# Shaping an antibody against a Sulfobacillus Coat F domain

A lone tryptophan stands out among the charged and polar side chains on a largely helical surface of the Coat F domain-containing protein from Sulfobacillus. This protein was the target for an antibody Fv.

Target sequence: MGGPDEFERLVWRYQLALDRFNQADSDHFDQVNQELSQTLDALNQYIIQCKRQLGFPVHSTTHPQVARVS

Starting antibody: VH: EVQLVESGGGLVKPGGSLRLSCAASGFTFSSAYMHWVRQTPEKRLEWVATIDNNGGNTYFPDSVKGRFTISRDNAKNSLYLQMNSLRAEDTAVYYCAREDVSSSPSATDALDVWGQGTTVTVSS VL: DIVMTQTPLSLSVTPGQPASISCKSSQRLEYSKGAAYLNWYLQKPGQSPQLLIYYIKFRDSGVPDRFSGSGSGTDFTLKISRVEAEDVGVYYCMQENHSPLTFGGGTKVEIK

Modelled complex:
Amino acid sequence: MGGPDEFERLVWRYQLALDRFNQADSDHFDQVNQELSQTLDALNQYIIQCKRQLGFPVHSTTHPQVARVS
Amino acid sequence: EVQLVESGGGLVKPGGSLRLSCAASGFTFSSAYMHWVRQTPEKRLEWVATIDNNGGNTYFPDSVKGRFTISRDNAKNSLYLQMNSLRAEDTAVYYCAREDVSSSPSATDALDVWGQGTTVTVSS
Amino acid sequence: DIVMTQTPLSLSVTPGQPASISCKSSQRLEYSKGAAYLNWYLQKPGQSPQLLIYYIKFRDSGVPDRFSGSGSGTDFTLKISRVEAEDVGVYYCMQENHSPLTFGGGTKVEIK
């Protein structure tokens, strides 16, 4: 498990990519959209990994709403 | 191990041309943005060029725009810098550098791997 | 272009003592909730630059925890809590918030 510093890092990365996305002109939209998508995927994968590493058994203490942050 | 190795540096007269190469290994080259950064004799670091992971977008500072071209061959894990109309102020050590912008948890969005550099000297 | 100004230009440090390096940008580095693409590099004698810190304060893998970064807006700081012989070299800040990407002029750290 990556710990609290790793989660904060991934959130910062996402926020920075979101800022670039919101400021992009039309010439760079595809690039910044791809970058934002990568940061969301990274954050989602971290969340999924944390659920698995905490040893949650099958019975649903992990809710899909966290995955939709991606 | 992640490795970048530059080559192609040398002595060239003003107005001449040189092509630099960077061979990459130990990571998925096609997932990384690649950069050229040069270090002047005064030890200043100057960004020179960026190319995105598929080669669709390239970026240059005004000092080299129109004279330098960056390209990549993802099948060969290779990055290139074509330098034309060289000037004395282009004299520097040229580094290639990786920026991992992937969804990997280890991605830093920074120039996290640098080669050892190749020296370009532009002199009459 | 964003000019990155580092101070001091050089410092000479007794081993085991702290060091602090300032980096100031000519424009506010744009970010949400304190984040910016502000990085620190160390170039040891005879080597290429190596990444130390990214996003102002996060250490790259393998970087000792005696290195820390902080700052916001236009003012950024790299601190070394206890300087060791292996920390000798030139430190550079760099911004990736705005094109063109720009580096600070460097701060040489020596052991006295």

All structures and binding effects here are computed estimates that only experiments could confirm. Antibody residues carry H: (heavy) or L: (light), target residues have no prefix, and numbering is sequential along each chain. Each candidate was built on the current lead, initially the starting antibody, and compared with it.

## 1. Mutations in three loops

The first candidate combined H:Tyr33Asn, H:Ser104Asn, H:Asp109Gln and L:Ile56Leu. The starting antibody had no reliable placement on the target, so its contacts were unknown. Predicted affinity decreased. The candidate's placement was also uncertain, leaving the loss unexplained.

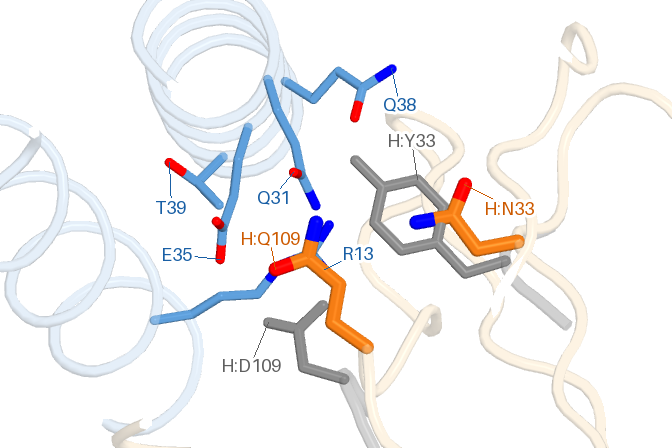
H:Asp109Gln and H:Tyr33Asn with target Arg13, Gln31 and Glu35, showing old side chains in gray, new ones in orange and target residues in blue. Here and below, any dashes link polar atoms that lie close in one sampled model; the text goes by what most predictions agree on, which may be fewer bonds.

## 2. Lysines in CDR-H3

H:Ser102Lys and H:Ser103Lys put long, positive side chains in place of serines with no known partners. Predicted affinity stayed about the same. No dependable binding arrangement emerged, and the lysines were dropped.

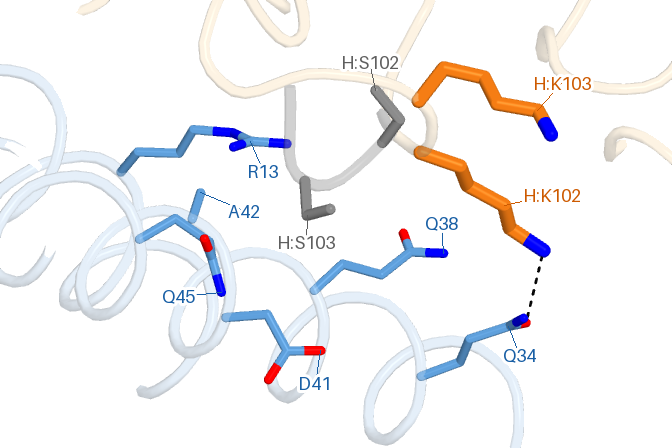
H:Ser102Lys and H:Ser103Lys with target Arg13, Gln38 and Asp41.

## 3. A tyrosine on each chain

H:Tyr59Val removed a ring from CDR-H2 and L:Tyr54Phe a hydroxyl from the framework, neither with established contacts. The pair was expected to leave affinity essentially unchanged and was not kept. L:Phe54 rested against Arg9, while H:Val59 found no consistent partner.

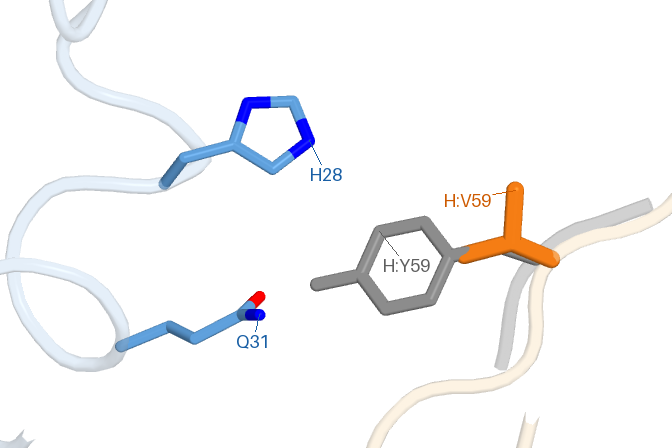
H:Tyr59Val with target His28 and Gln31.

## 4. An acid and an amide

H:Ser103Asp and L:Phe58Asn altered CDR-H3 and CDR-L2 residues whose contacts were undefined. These mutations were predicted to weaken binding. The modelled complex was too uncertain to suggest why.

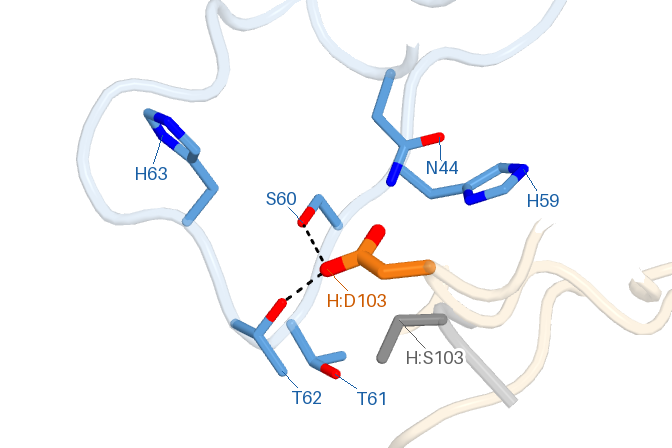
H:Ser103Asp with target Asn44, His59 and His63, the old binder laid onto the new pose.

## 5. Redistributing bulk

H:Tyr33Val, H:Val101Ile, H:Ser103Tyr and L:Lys57Asn changed side-chain sizes and removed a charge, again without known contacts. The combination was expected to reduce affinity. No trustworthy geometry explained this, and the starting antibody remained the current lead.

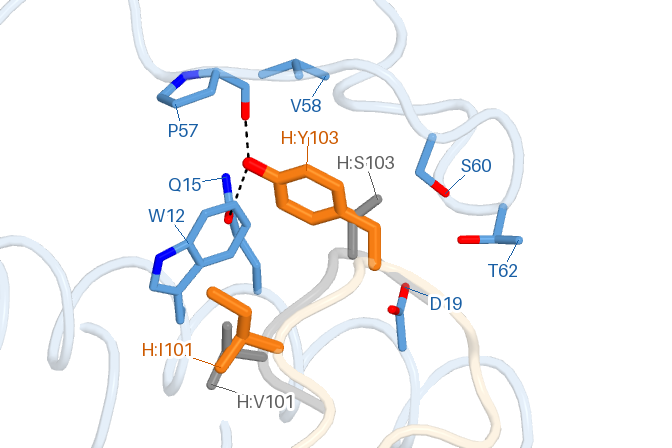
H:Ser103Tyr and H:Val101Ile with target Trp12, Gln15 and Asp19, the old binder laid onto the new pose.

## 6. An arginine and a leucine

H:Tyr59Arg added a positive charge and L:Gly34Leu a nonpolar side chain, at positions with unresolved partners. Predicted affinity hardly moved. The antibody's placement stayed doubtful, and neither mutation was retained.

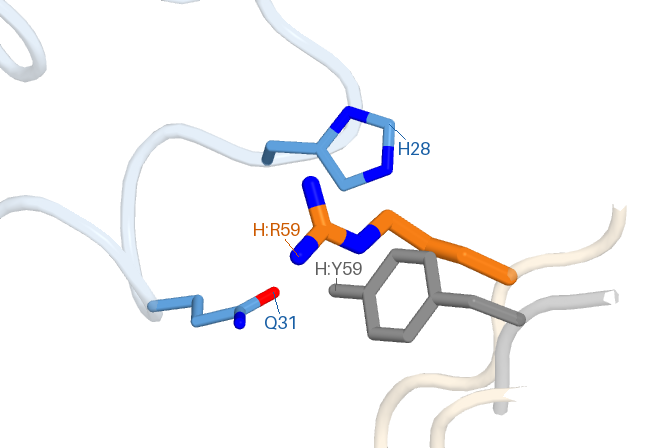
H:Tyr59Arg with target His28 and Gln31.

## 7. An amide in CDR-H1

H:Tyr33Asn alone replaced a tyrosine whose contacts were unknown. Predicted affinity increased greatly, and this candidate became the current lead.

H:Asn33 hydrogen-bonded to Glu35. A compact amide can donate a hydrogen bond to a carboxylate, and it probably fitted here more easily than a ring. The same mutation appeared in candidate 1, where its companions apparently masked the benefit.

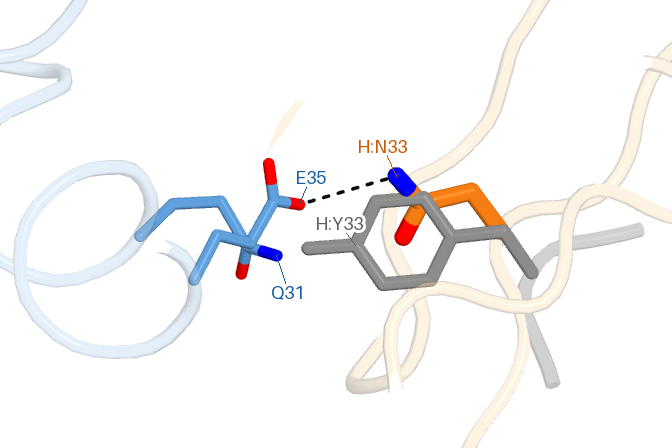
H:Tyr33Asn with target Gln31 and Glu35.

## 8. A methyl group in CDR-H3

H:Ser103Thr enlarged a serine that nestled against Gln38, Asp41 and Ala42, its backbone hydrogen-bonded to Gln38. The mutation was predicted to weaken binding sharply.

Threonine still touched Gln38 and Ala42 but lost Asp41 and the backbone bond. Elsewhere, H:Asn53 lost its bond to Gln34, H:Val101 left Glu35, and L:Tyr31 left Leu16. Since threonine keeps the hydroxyl, its branching methyl likely crowded the helix and shifted the antibody.

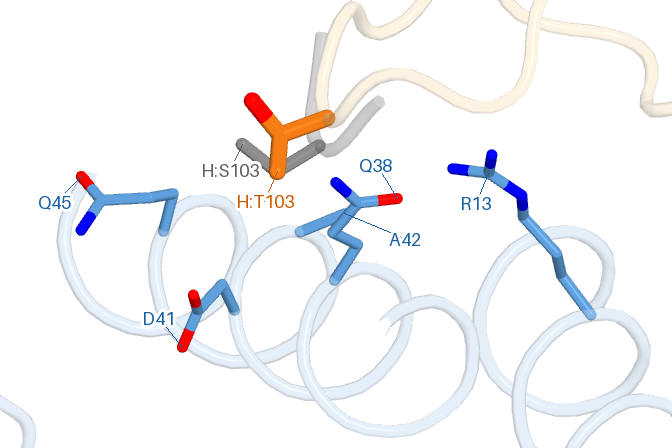
H:Ser103Thr with target Gln38, Asp41 and Ala42.

## 9. CDR-H1 and CDR-L3

H:Asn33Tyr restored the ring at the position bonded to Glu35, while L:Glu96Gln neutralized a residue whose backbone bonded to Arg20. Predicted affinity decreased steeply.

H:Tyr33 still hydrogen-bonded to Glu35 and also touched Gln31, but H:Asn53 lost its bonds to Gln31 and Gln34, and H:Asn57 left His28. Read alongside candidate 7, this suggested that the ring's bulk displaced neighboring CDR-H2. L:Gln96 had no stable contact and may have contributed too.

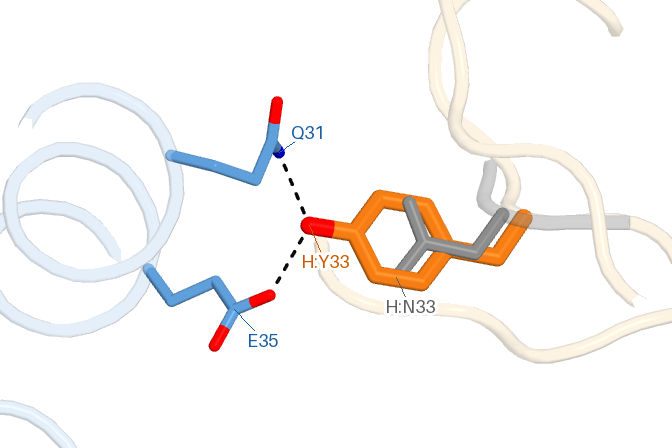
H:Asn33Tyr with target Gln31 and Glu35.

## 10. Amides in CDR-L1

L:Tyr31Asn replaced a ring lying against Leu16 and Asp19, and L:Ala35Gln lengthened a residue touching Trp12 and Leu16. The pair was expected to enhance affinity, and both joined the current lead.

L:Asn31 hydrogen-bonded to Asp19. L:Gln35 kept alanine's contacts and reached Gln15 with a hydrogen bond. L:Tyr55 also gained contact with Trp12, although the H:Val101 backbone lost its bond to Arg13. Pairing the polar residues around the nonpolar patch plausibly helped, but neither mutation was tested alone.

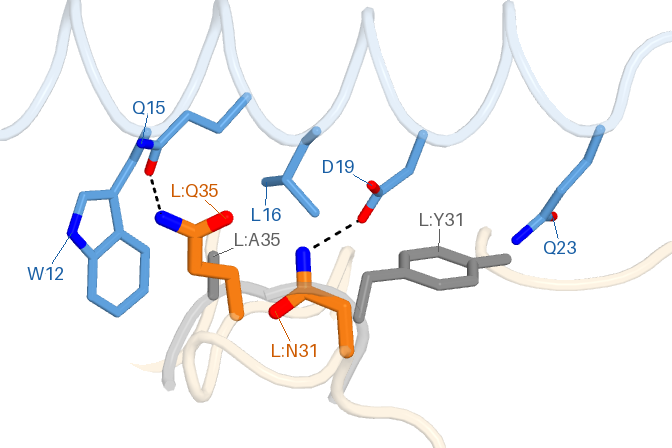
L:Ala35Gln and L:Tyr31Asn with target Trp12, Gln15, Leu16 and Asp19.

## 11. Light-chain aromatics

L:Tyr54Phe altered a ring resting on Arg9, and L:Phe58Arg replaced one lying across Glu8, Arg9 and Trp12. A large decrease in predicted affinity followed, and the antibody could no longer be placed reliably.

L:Tyr54Phe had seemed harmless in candidate 3, albeit in a different background. Suspicion therefore leaned toward L:Phe58Arg, which removed an aromatic surface and put positive charge near Arg9.

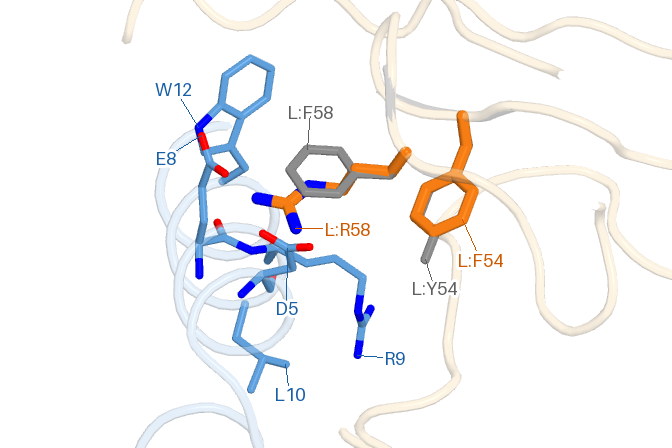
L:Phe58Arg and L:Tyr54Phe with target Glu8, Arg9 and Trp12, the candidate laid onto the earlier pose.

## 12. Exchanging tyrosines

This candidate carried H:Ala107Tyr, H:Asp109Tyr, L:Tyr54Gln and L:Glu96Tyr. Previously, H:Asp109 formed a salt bridge with Arg13, L:Tyr54 touched Arg9, and the backbones of H:Ala107 and L:Glu96 bonded to Arg9 and Arg20, respectively.

The set was predicted to weaken binding severely, and no credible complex remained. Removing acids and adding bulk beside these arginines probably spoiled both charge pairing and fit.

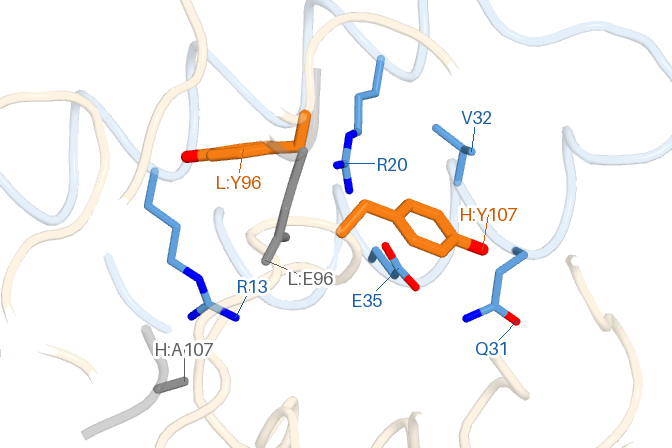
H:Ala107Tyr and L:Glu96Tyr with target Arg13, Arg20 and Glu35, the candidate laid onto the earlier pose.

## 13. Three rings and a serine

H:Tyr59Trp and H:Ser102Met changed residues that touched His28 and made a backbone bond to Arg13, respectively. L:Tyr55Phe altered a ring against Arg9, Trp12, Arg13 and Leu16, and L:Phe58Asp one against Glu8, Arg9 and Trp12.

Together they were expected to reduce affinity greatly. New contacts could not be assigned. Trading a ring for an acid near Glu8 was one plausible cause among several.

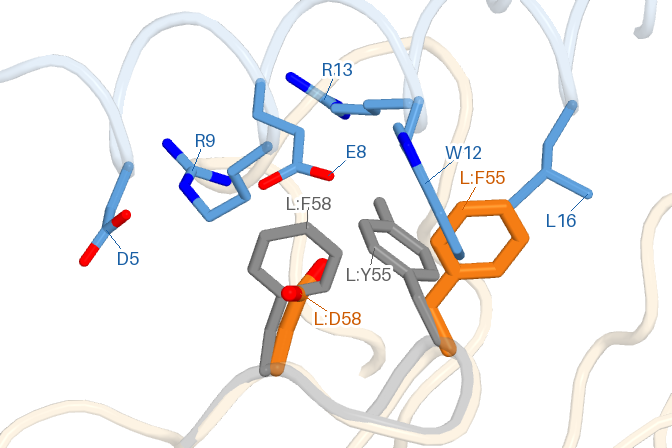
L:Tyr55Phe and L:Phe58Asp with target Glu8, Arg9, Trp12 and Leu16, the candidate laid onto the earlier pose.

## 14. Charged and polar side chains

H:Asp52Asn, L:Glu30Thr, L:Lys33Arg and L:Asn97Gln came together. H:Asp52 had touched Gln31 close to the similarly negative Glu35, while L:Lys33 touched Gln15 and formed a salt bridge with Asp19. The other two lacked lasting contacts. Predicted affinity increased, and all four entered the current lead.

H:Asn52 still touched Gln31, presumably without the repulsion. L:Arg33 kept the salt bridge and hydrogen-bonded to the side chain and backbone of Gln15, as its broad guanidinium group allows. L:Thr30 and L:Gln97 remained unengaged.

Elsewhere, H:Asn57 gained a bond to the Asp27 backbone, and H:Tyr59 replaced H:Asn53 in bonding to Gln31, while L:Asn31 and L:Gln35 lost some packing. Charge relief and added hydrogen bonds were likely causes, though inseparable here.

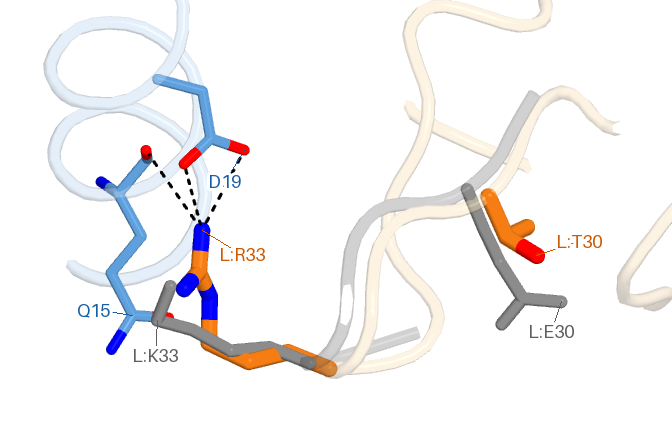
L:Lys33Arg and L:Glu30Thr with target Gln15 and Asp19.

## 15. Two CDR-H3 positions

H:Ser103Ile replaced a serine that now hydrogen-bonded to Asp41 and Gln45, besides its backbone bond to Gln38. H:Asp109Asn neutralized the salt-bridge partner of Arg13. The pair was predicted to weaken binding substantially.

H:Ile103 merely touched Gln38, and H:Asn109 only grazed Arg13. H:Asn57 and H:Val101 lost packing, and H:Glu99 came near the like charge of Glu35. Either mutation could have been responsible, although the branched isoleucine echoed threonine in candidate 8.

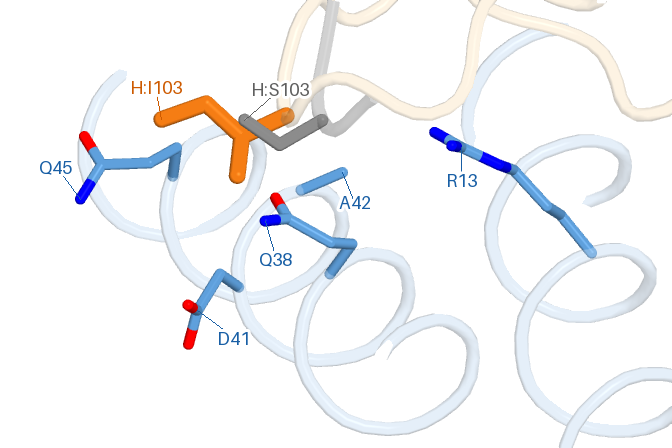
H:Ser103Ile with target Gln38, Asp41 and Gln45.

## 16. Both CDR2 loops and CDR-H3

H:Asn57Ser shortened a residue contacting Asp27 and His28, and H:Asp109Glu lengthened the partner of Arg13. L:Tyr55Phe altered the ring against Trp12, Arg13 and Leu16, while L:Lys57Asn replaced a lysine that touched Trp12 and formed a salt bridge with Glu8.

Predicted affinity decreased sharply, leaving no reliable structure to inspect. Losing the Glu8 pairing may have mattered, as may the altered reach of the other side chains.

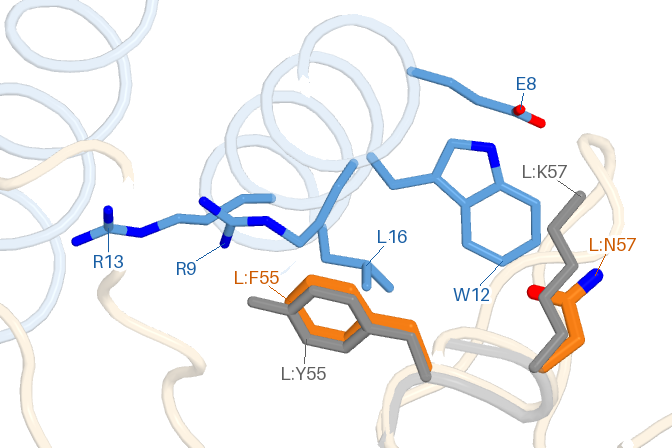
L:Tyr55Phe and L:Lys57Asn with target Glu8, Trp12 and Arg13, the candidate laid onto the earlier pose.

## What the predictions favored

Candidate 14 was the best overall, with far higher predicted affinity than the start and a confidently modelled interface. It carried H:Tyr33Asn, H:Asp52Asn, L:Glu30Thr, L:Tyr31Asn, L:Lys33Arg, L:Ala35Gln and L:Asn97Gln.

Final antibody: VH: EVQLVESGGGLVKPGGSLRLSCAASGFTFSSANMHWVRQTPEKRLEWVATINNNGGNTYFPDSVKGRFTISRDNAKNSLYLQMNSLRAEDTAVYYCAREDVSSSPSATDALDVWGQGTTVTVSS VL: DIVMTQTPLSLSVTPGQPASISCKSSQRLTNSRGQAYLNWYLQKPGQSPQLLIYYIKFRDSGVPDRFSGSGSGTDFTLKISRVEAEDVGVYYCMQEQHSPLTFGGGTKVEIK

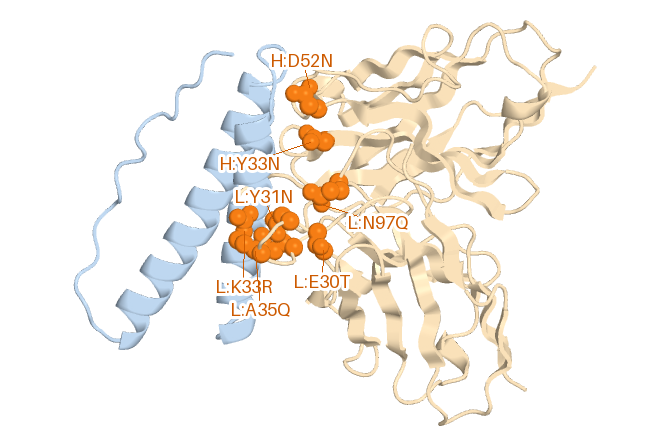
The final complex, with the target pale blue, the antibody pale orange and side chains that differ from the start as orange spheres.

Around Arg9, Trp12 and Leu16, the predictions favored an aromatic surface of L:Tyr37, L:Tyr54, L:Tyr55 and L:Phe58, edged by hydrogen-bonding amides at L:Asn31 and L:Gln35. They also favored complementary charges: L:Lys57 with Glu8, L:Arg33 with Asp19, and H:Asp109 with Arg13. Backbone bonds from CDR-H3 and L:Glu96 further engaged the target's arginines.

Along the helix from Gln31 to Gln45, small, neutral, polar residues were preferred at H:Asn33, H:Asn52 and H:Ser103, while H:Asn57 and H:Tyr59 met the adjoining loop. Only the preferences for H:Asn33 and H:Ser103 were isolated by single mutations.

The predictions argued against a bulky ring in place of H:Asn33 or a branched side chain in place of H:Ser103. More tentatively, they disfavored acids near Glu35, breaking the salt bridges, and exchanging the aromatic cover of Trp12 for charged groups.